Side chains at the interface between a nanobody and a DUF2158 protein

The starting design was a nanobody (VHH) of 122 residues: EVQLVESGGGLVQPGRSLTLSCAASGFSVSSYVMGWYRQAPGKQRELVAAIGGEMTGYADSVKGRFTISRDNAKNSIYLQMNSLRPEDTALYYCALIALVSPGGIHVLRIYWGQGTQVTVSS

Its target was a DUF2158 domain-containing protein from Methylobacteriaceae, or possibly one domain of it: MKSPGYTVEEVAAGQFVVRVGSEVAGYISEDGEHPGIWVNEDPNGRLMGRSATREQGAEFLAAWFGAKDET

Predicted complex (target, then binder):
Amino acid sequence: MKSPGYTVEEVAAGQFVVRVGSEVAGYISEDGEHPGIWVNEDPNGRLMGRSATREQGAEFLAAWFGAKDET
Amino acid sequence: EVQLVESGGGLVQPGRSLTLSCAASGFSVSSYVMGWYRQAPGKQRELVAAIGGEMTGYADSVKGRFTISRDNAKNSIYLQMNSLRPEDTALYYCALIALVSPGGIHVLRIYWGQGTQVTVSS
């Protein structure tokens, strides 16, 4: 399995898209009830977990998306 | 140097449980996304579960039955496999799923161990 790198782009205030190549790997937003905690979602908007930094979240989303084979 | 050593595979009856272990060296498991892949005969290797920070992911085929975990003090990850089915029969690989950034470009590199065989059969 090989993937290009990933990017993180703010697409609205406080909302970030993670891409691997041209494909969306997921979304990151700050938890409104817990500032400084980041909510990480898959491409379908399903919760994958929370992270202490945007970078940790982006790395997991990119790794999961890029490493996953077709079922 | 990255080394991943899997253990805990075996022959078990359907419905039983196994725990796979992976001892890592050359890096800290706490700093990377780690995962378990499996490869059944004649099939492509597939990602089964991954863990990074406080996040986990599972393939739909194992959700609710398998649990990945990490022990930072032992520099190890585990896969608890419950309610095993014959279709879980495969060679299971521990994996380091590294996102490396030479010159600011993030590139996915996956390192695998040698694997441990799980056979689920009557």

The nanobody sat mainly against a target helix. Binder Val33 in CDR1 touched target Phe60 and Ala63, while in CDR2, Ala50 met target Trp64 and Met55 reached from the helix to the neighbouring strands. In CDR3, Ile97, Leu99, Leu108 and Ile110 together covered target Ala63, Gly66 and Ala67, with Leu99 also touching target Tyr6 and binder His106 resting on target Gly5. From the framework, Leu47 lay against target Trp64, Ala67 and Lys68, and Tyr37 hydrogen-bonded to the backbone of target Ala67.

All structures and binding effects were computational predictions, with no experimental measurements behind them. Residues were numbered sequentially along each chain, without an antibody numbering scheme. Each candidate carried one binder substitution and was compared with the baseline, the best design up to that point.

1. The Leu108Phe variant was predicted to leave the nanobody about as able to bind as before. In CDR3, leucine had touched target Gly66, and the larger ring spread onto target Ala62 and Ala63 as well. Binder Val107 also met target Lys2. Covering more surface brought no clear benefit, so the starting design remained the baseline.

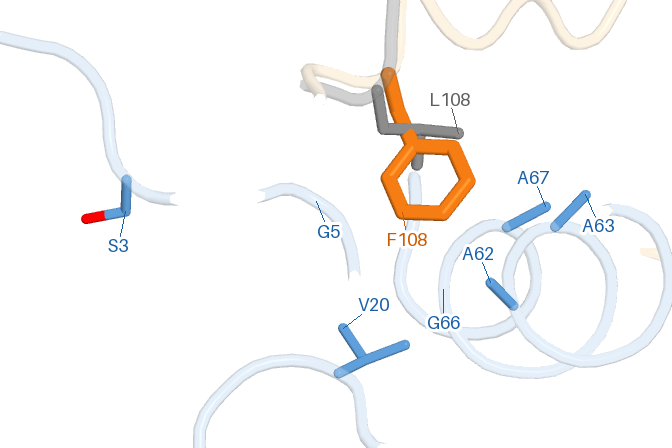
Leu108Phe near target Ala62, Ala63 and Gly66, with the old side chain in gray, the new one in orange and target residues in blue. Only one of the repeated predictions is pictured each time, with dashes for its possible hydrogen bonds; some don't hold up in repeat predictions, and the text doesn't count them.

2. Taken alone, Met55Val was expected to bind about as tightly as the baseline. The CDR2 methionine had contacted target Asn40, Gly49, Ser51, Gly57 and Phe60. Valine gave up the glycines but picked up target Met48, so a shorter hydrophobic side chain apparently sufficed in this setting. Methionine was retained.

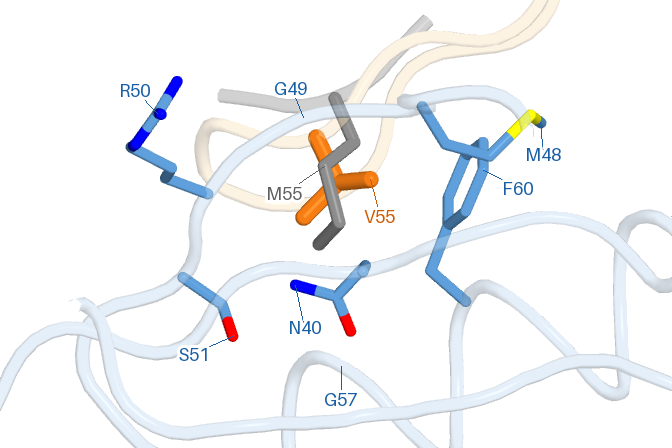
Met55Val among target Asn40, Met48, Gly49, Ser51 and Phe60.

3. With Met55Gly, predicted binding went down. Glycine only grazed target Met48, Gly49, Arg50 and Phe60, and binder Ile97 lost its contact with target Ala63. A new backbone hydrogen bond between binder Thr56 and target Met48 seemingly could not make up for emptying the space between strand and helix. The baseline stood.

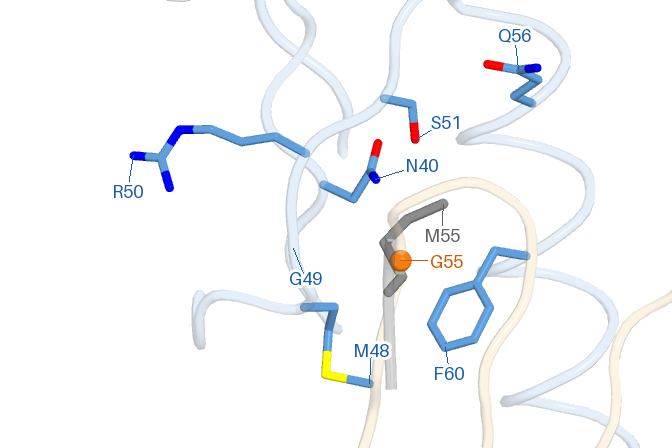
Met55Gly with target Met48, Gly49, Arg50 and Phe60.

4. Relative to the baseline, Ala50Tyr was computed to bind far worse. The alanine methyl group in CDR2 had rested against target Trp64. The variant could not be placed reliably on the target, so its contacts were unknown, but a plausible reading was that a tyrosine ring had no room there. Alanine stayed.

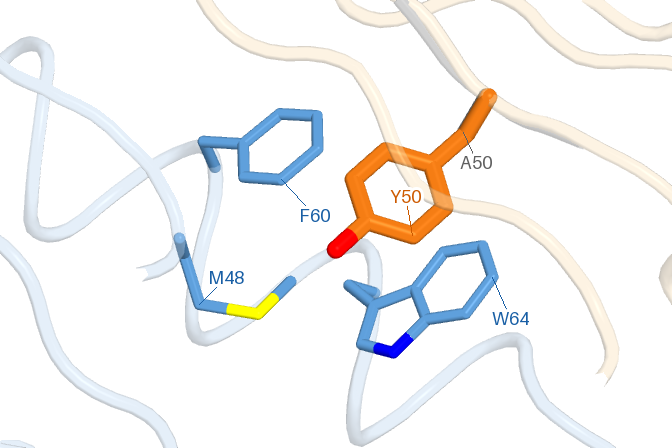
Ala50Tyr laid onto the earlier design's pose, beside target Met48, Phe60 and Trp64.

5. Leu99Phe gave what was likely a better binder than the baseline, according to the prediction. Phenylalanine kept the CDR3 leucine's contacts with target Tyr6 and Ala63 and added target Gly5 and Ala62. Such small residues leave a shallow surface that can suit a flat ring, which may have explained the gain. Meanwhile, binder Met55 exchanged target Ser51 and Gly57 for Met48. Phe99 was carried forward.

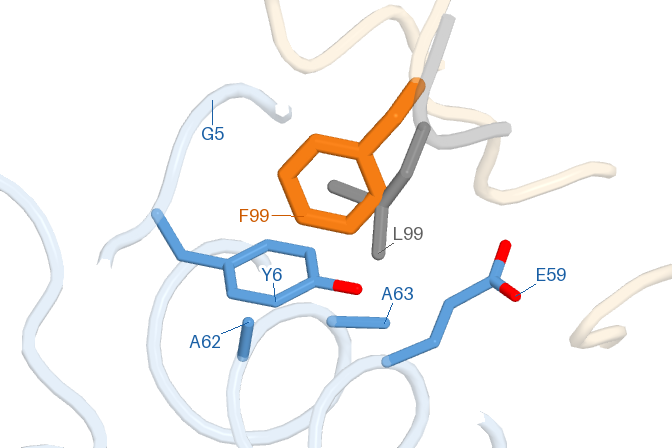
Leu99Phe beside target Gly5, Tyr6, Ala62 and Ala63.

6. As a result of Ile110Tyr, a great deal of predicted affinity was lost. In the baseline, this CDR3 isoleucine touched target Ala67 and Glu70. Tyrosine kept only Ala67, and binder Ile97 lost its own contact with that alanine, suggesting that the ring disturbed the fit along the helix. Binder Asp60 gained a salt bridge to target Arg46, and binder Met55 regained target Ser51 and Gly57, but these did not compensate. Isoleucine was kept.

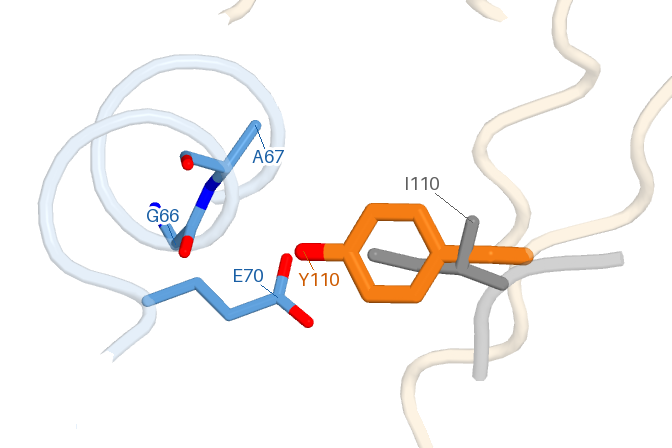
Ile110Tyr next to target Gly66, Ala67 and Glu70.

7. The Met55Tyr variant was predicted to leave the nanobody much less able to bind. Tyrosine preserved the contacts with target Asn40, Gly49 and Phe60, lost Met48, and added Ser51, Gln56 and Gly57 of the target. The contacts alone did not explain so large a drop, though a rigid ring may have fitted less comfortably than a flexible chain. The candidate was set aside.

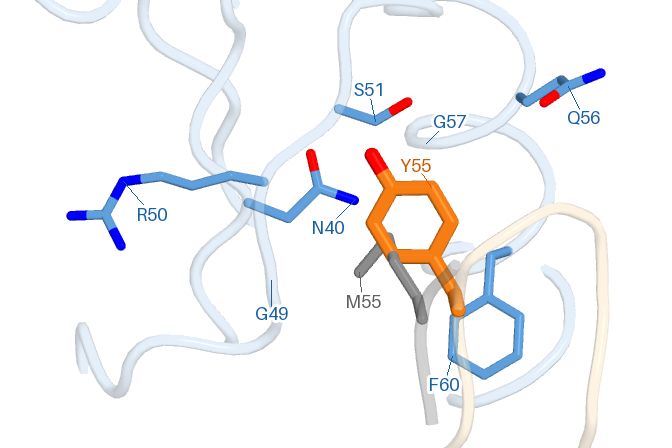
Met55Tyr among target Asn40, Gly49, Ser51, Gln56, Gly57 and Phe60.

8. On its own, Ile105Trp was modelled as binding about as tightly as the baseline. Both side chains at this CDR3 position merely brushed target Lys2, so the large indole apparently found little to bury itself against. Binder Gln44 lost a contact with target Thr71 at no evident cost. Isoleucine remained.

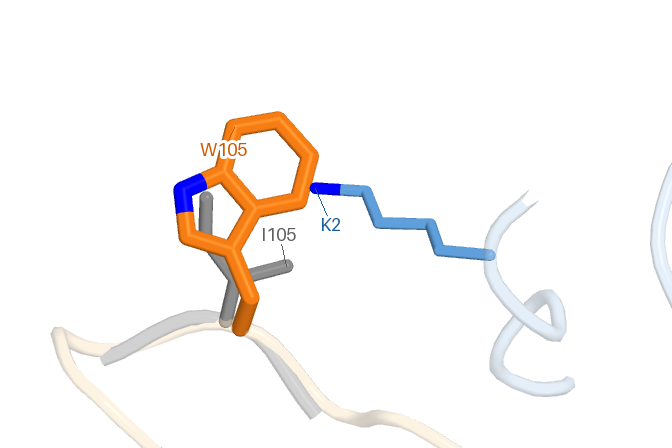
Ile105Trp with target Lys2.

9. When His106Gln was introduced, predicted binding went up. In the baseline, histidine had only skimmed target Ser3, Pro4 and Gly5. Glutamine lay against target Gly5 and Tyr6, made a backbone-to-backbone hydrogen bond with Gly5, and also bonded to the backbone of Tyr6. Binder Leu108 gained a backbone hydrogen bond with target Ser3. Together, these bonds probably fastened CDR3 to the target's N-terminal segment, and Gln106 joined Phe99 in the baseline.

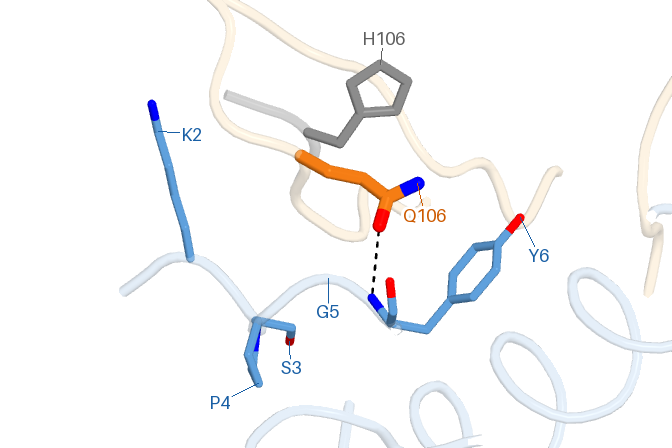
His106Gln alongside target Ser3, Pro4, Gly5 and Tyr6.

10. Compared with that baseline, Gly57Val was expected to bind far worse. Binder Gly57, in CDR2, had made only glancing contact with target Phe60 and Trp64. No dependable pose emerged for the variant. Glycine may have let the binder approach those rings more closely than a branched side chain could, and it was retained.

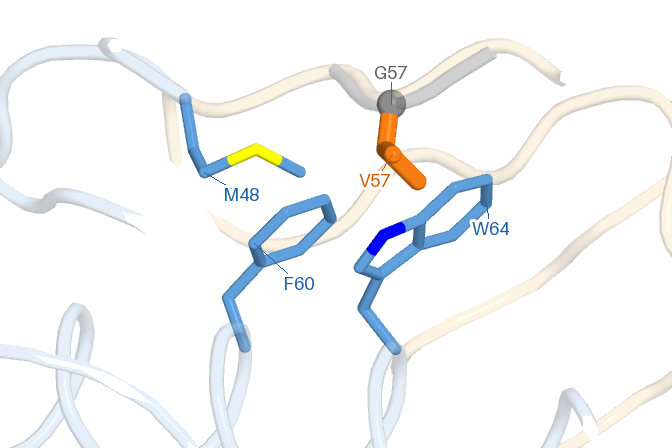
Gly57Val laid onto the earlier design's pose, near target Met48, Phe60 and Trp64.

11. Phe99Leu, which restored the starting residue, was predicted to make a much poorer binder than the baseline. Leucine touched target Gly5, Val20 and Ala62 and formed a backbone hydrogen bond with Gly5, but it lacked the ring's contacts with target Tyr6 and Ala63. Binder Gln106 also lost its hydrogen bonds to target Gly5 and Tyr6, along with its packing against Tyr6. This suggested that the ring supported the glutamine's arrangement. Phe99 stayed.

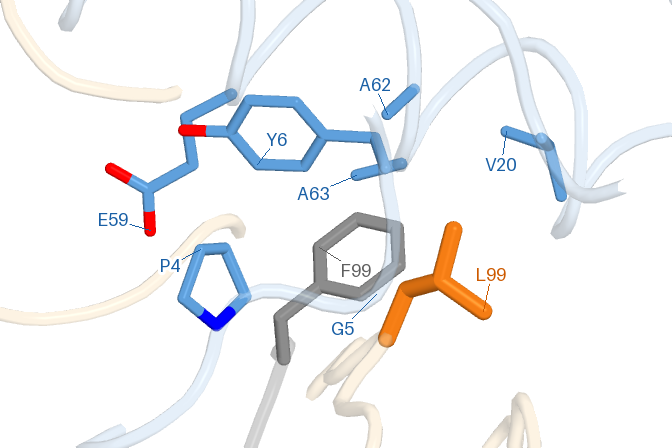
Phe99Leu with target Gly5, Tyr6, Val20, Ala62 and Ala63.

12. Leu108His led to a loss of computed affinity. Leucine had touched target Ser3 and Gly66 while sharing a backbone hydrogen bond with Ser3. Histidine instead contacted target Ala67 and Glu70 and hydrogen-bonded to the glutamate. The new polar contact seemed a poor exchange for the link to the N-terminal segment, and leucine was kept.

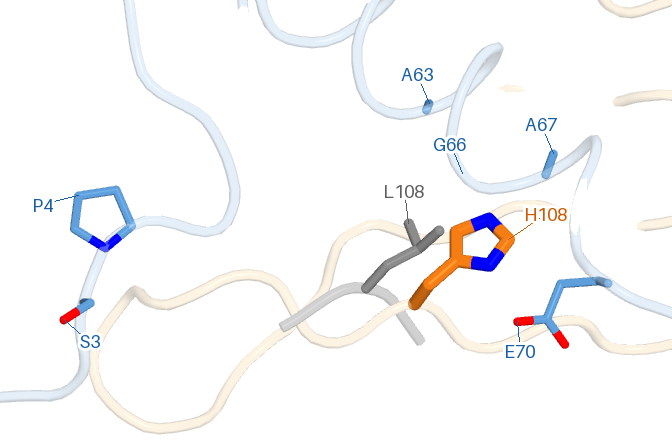
Leu108His near target Ser3, Gly66, Ala67 and Glu70.

13. The Thr56Val variant was expected to leave the nanobody's ability to bind essentially unchanged. Threonine and valine have similar shapes, and at this CDR2 position each made only faint contact with target Met48 and Phe60. Replacing a hydroxyl with a methyl presumably buried little extra surface. Threonine remained.

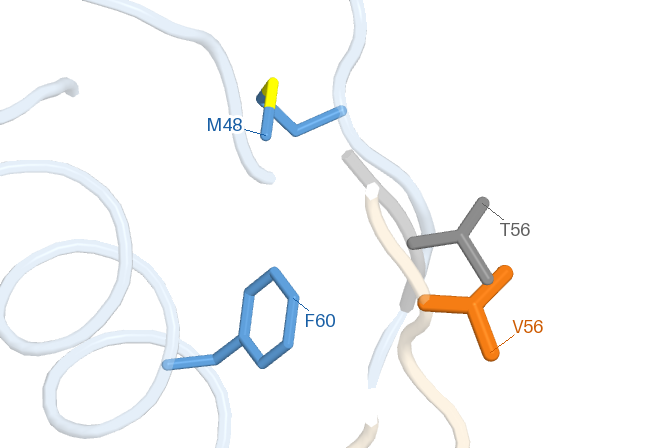
Thr56Val beside target Met48 and Phe60.

14. Taken alone on the current baseline, Leu108Phe was predicted to bind less tightly. The variant kept the backbone bond to target Ser3 and the packing on Ser3 and Gly66, and added target Ala67 and Glu70, so the contacts offered no clear cause. The same substitution had been neutral before Phe99 and Gln106 arrived, which suggested that its effect depended on the rest of CDR3. It was not adopted.

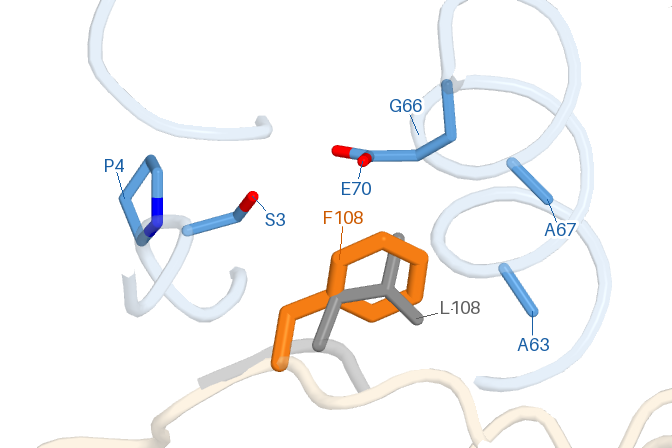
Leu108Phe with target Ser3, Gly66, Ala67 and Glu70.

15. When Met55Val was made in this baseline, modelled binding went down. Valine held on to target Met48, Gly49 and Phe60 but lost methionine's contacts with target Asn40 and Ser51. In candidate 2 it had still reached both of those strand residues, which may have been why it was tolerated then. Methionine stayed.

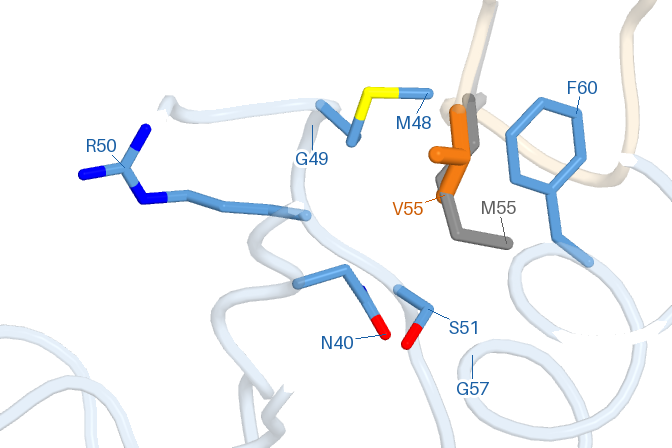
Met55Val beside target Asn40, Met48, Gly49, Ser51 and Phe60.

16. Relative to the baseline, Gln106Ser was computed to bind worse. Serine preserved the backbone hydrogen bond with target Gly5 but lost the packing on target Gly5 and Tyr6 and the bond to the Tyr6 backbone. Polarity was apparently insufficient without glutamine's reach, and Gln106 was retained.

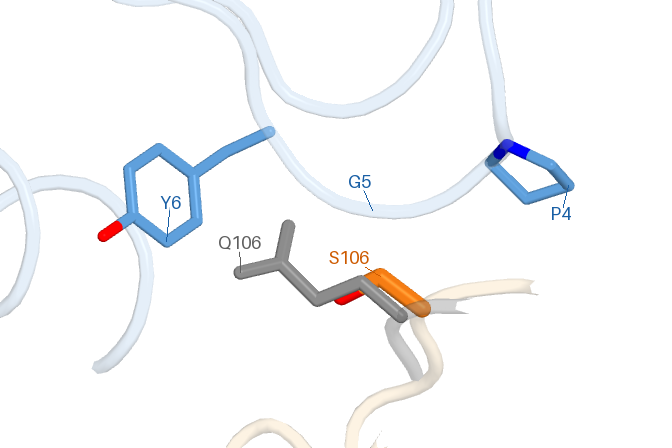
Gln106Ser next to target Pro4, Gly5 and Tyr6.

17. Gly57Pro yielded a far poorer predicted binder than the baseline. Where glycine had hardly touched the target, proline pressed on its Met48, Phe60 and Trp64. Binder Val107 gained target Pro4, but binder Met55 lost target Met48, and binder Leu108 lost its backbone bond to target Ser3. As with valine here, added bulk or reduced backbone freedom may have upset the wider fit. Glycine was kept.

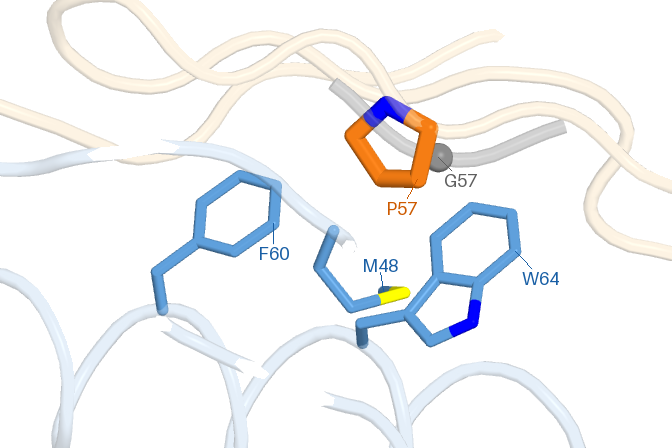
Gly57Pro with target Met48, Phe60 and Trp64.

18. As a result of Gly52Tyr, predicted affinity was gained. This CDR2 glycine had scarcely reached target Phe60, whereas tyrosine lay against Gln56, Glu59 and Phe60 on the target helix. Binder Leu108 also gained target Ala67. Unlike binder position 57, this site seemed to face open space that a ring could usefully fill. Tyr52 entered the baseline.

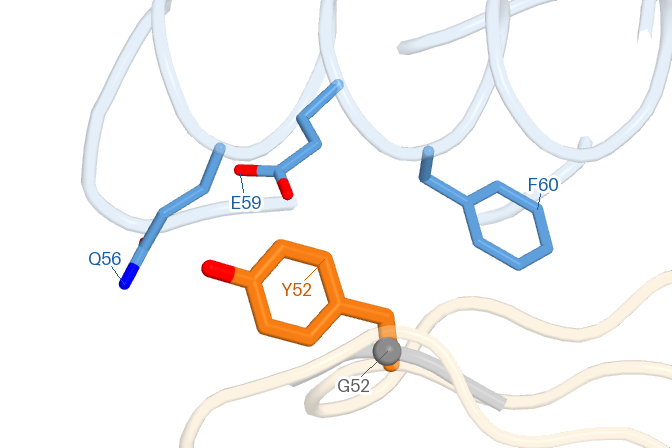
Gly52Tyr alongside target Gln56, Glu59 and Phe60.

19. The Arg109Tyr variant was predicted to leave the nanobody about as able to bind as the baseline. The CDR3 arginine had placed its positive charge near target Lys2. Tyrosine removed that pairing but made no consistent contact of its own, suggesting that the repulsion had mattered little. Arginine remained.

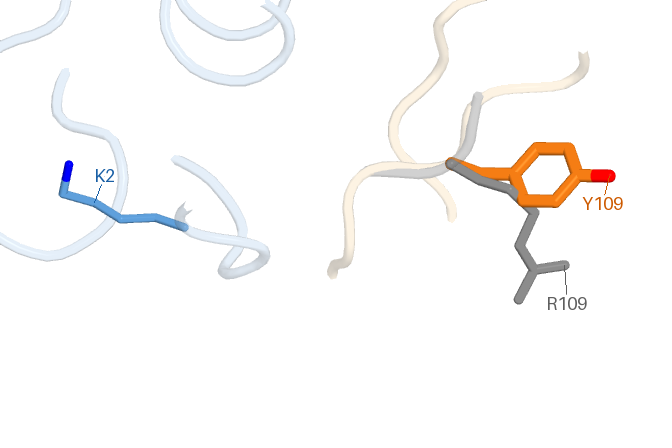
Arg109Tyr with target Lys2.

The best design overall was candidate 18, which combined Gly52Tyr, Leu99Phe and His106Gln. Its interface was modelled with confidence, and it was predicted to bind far better than the starting design.

Its sequence was: EVQLVESGGGLVQPGRSLTLSCAASGFSVSSYVMGWYRQAPGKQRELVAAIYGEMTGYADSVKGRFTISRDNAKNSIYLQMNSLRPEDTALYYCALIAFVSPGGIQVLRIYWGQGTQVTVSS

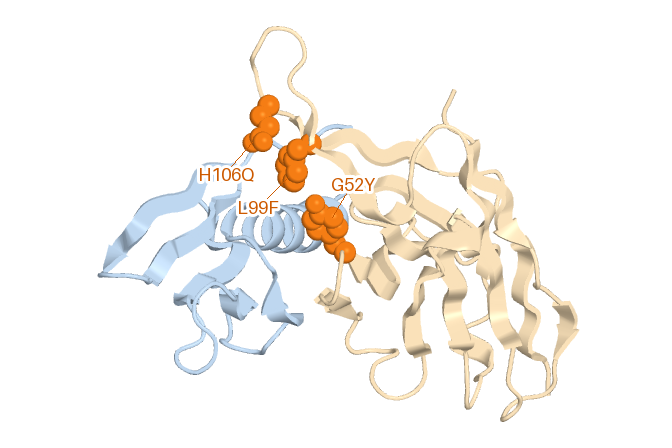
The whole final complex, with the target in pale blue, the binder in pale orange and the side chains changed by Gly52Tyr, Leu99Phe and His106Gln as orange spheres.

Against this target, the predictions favored a binder that covered the helix with mostly hydrophobic side chains and hydrogen-bonded to the backbone of the N-terminal segment. Aromatic rings suited binder position 52, against target Gln56, Glu59 and Phe60, and position 99, between target Tyr6 and the helix alanines. Binder position 106 did best with glutamine's long, neutral, polar side chain, apparently supported by Phe99. Flexible methionine was the most dependable choice at binder position 55, as were aliphatic leucine at 108 and isoleucine at 110. Binder Val33, Tyr37, Leu47 and Ile97 also lined the helix, although no alternatives were tried there.

The predictions favored keeping binder Ala50 and Gly57 small where they faced target Phe60 and Trp64. They argued against tyrosine at binder positions 50, 55 and 110, against shortening 55, 99 or 106, and against rings at 108 once Phe99 and Gln106 were present. The substitutions tried at the lightly engaged side chains of 56, 105 and 109 made little difference. Extra contacts alone were a poor guide, and added bulk seemed to help only where there was room for it.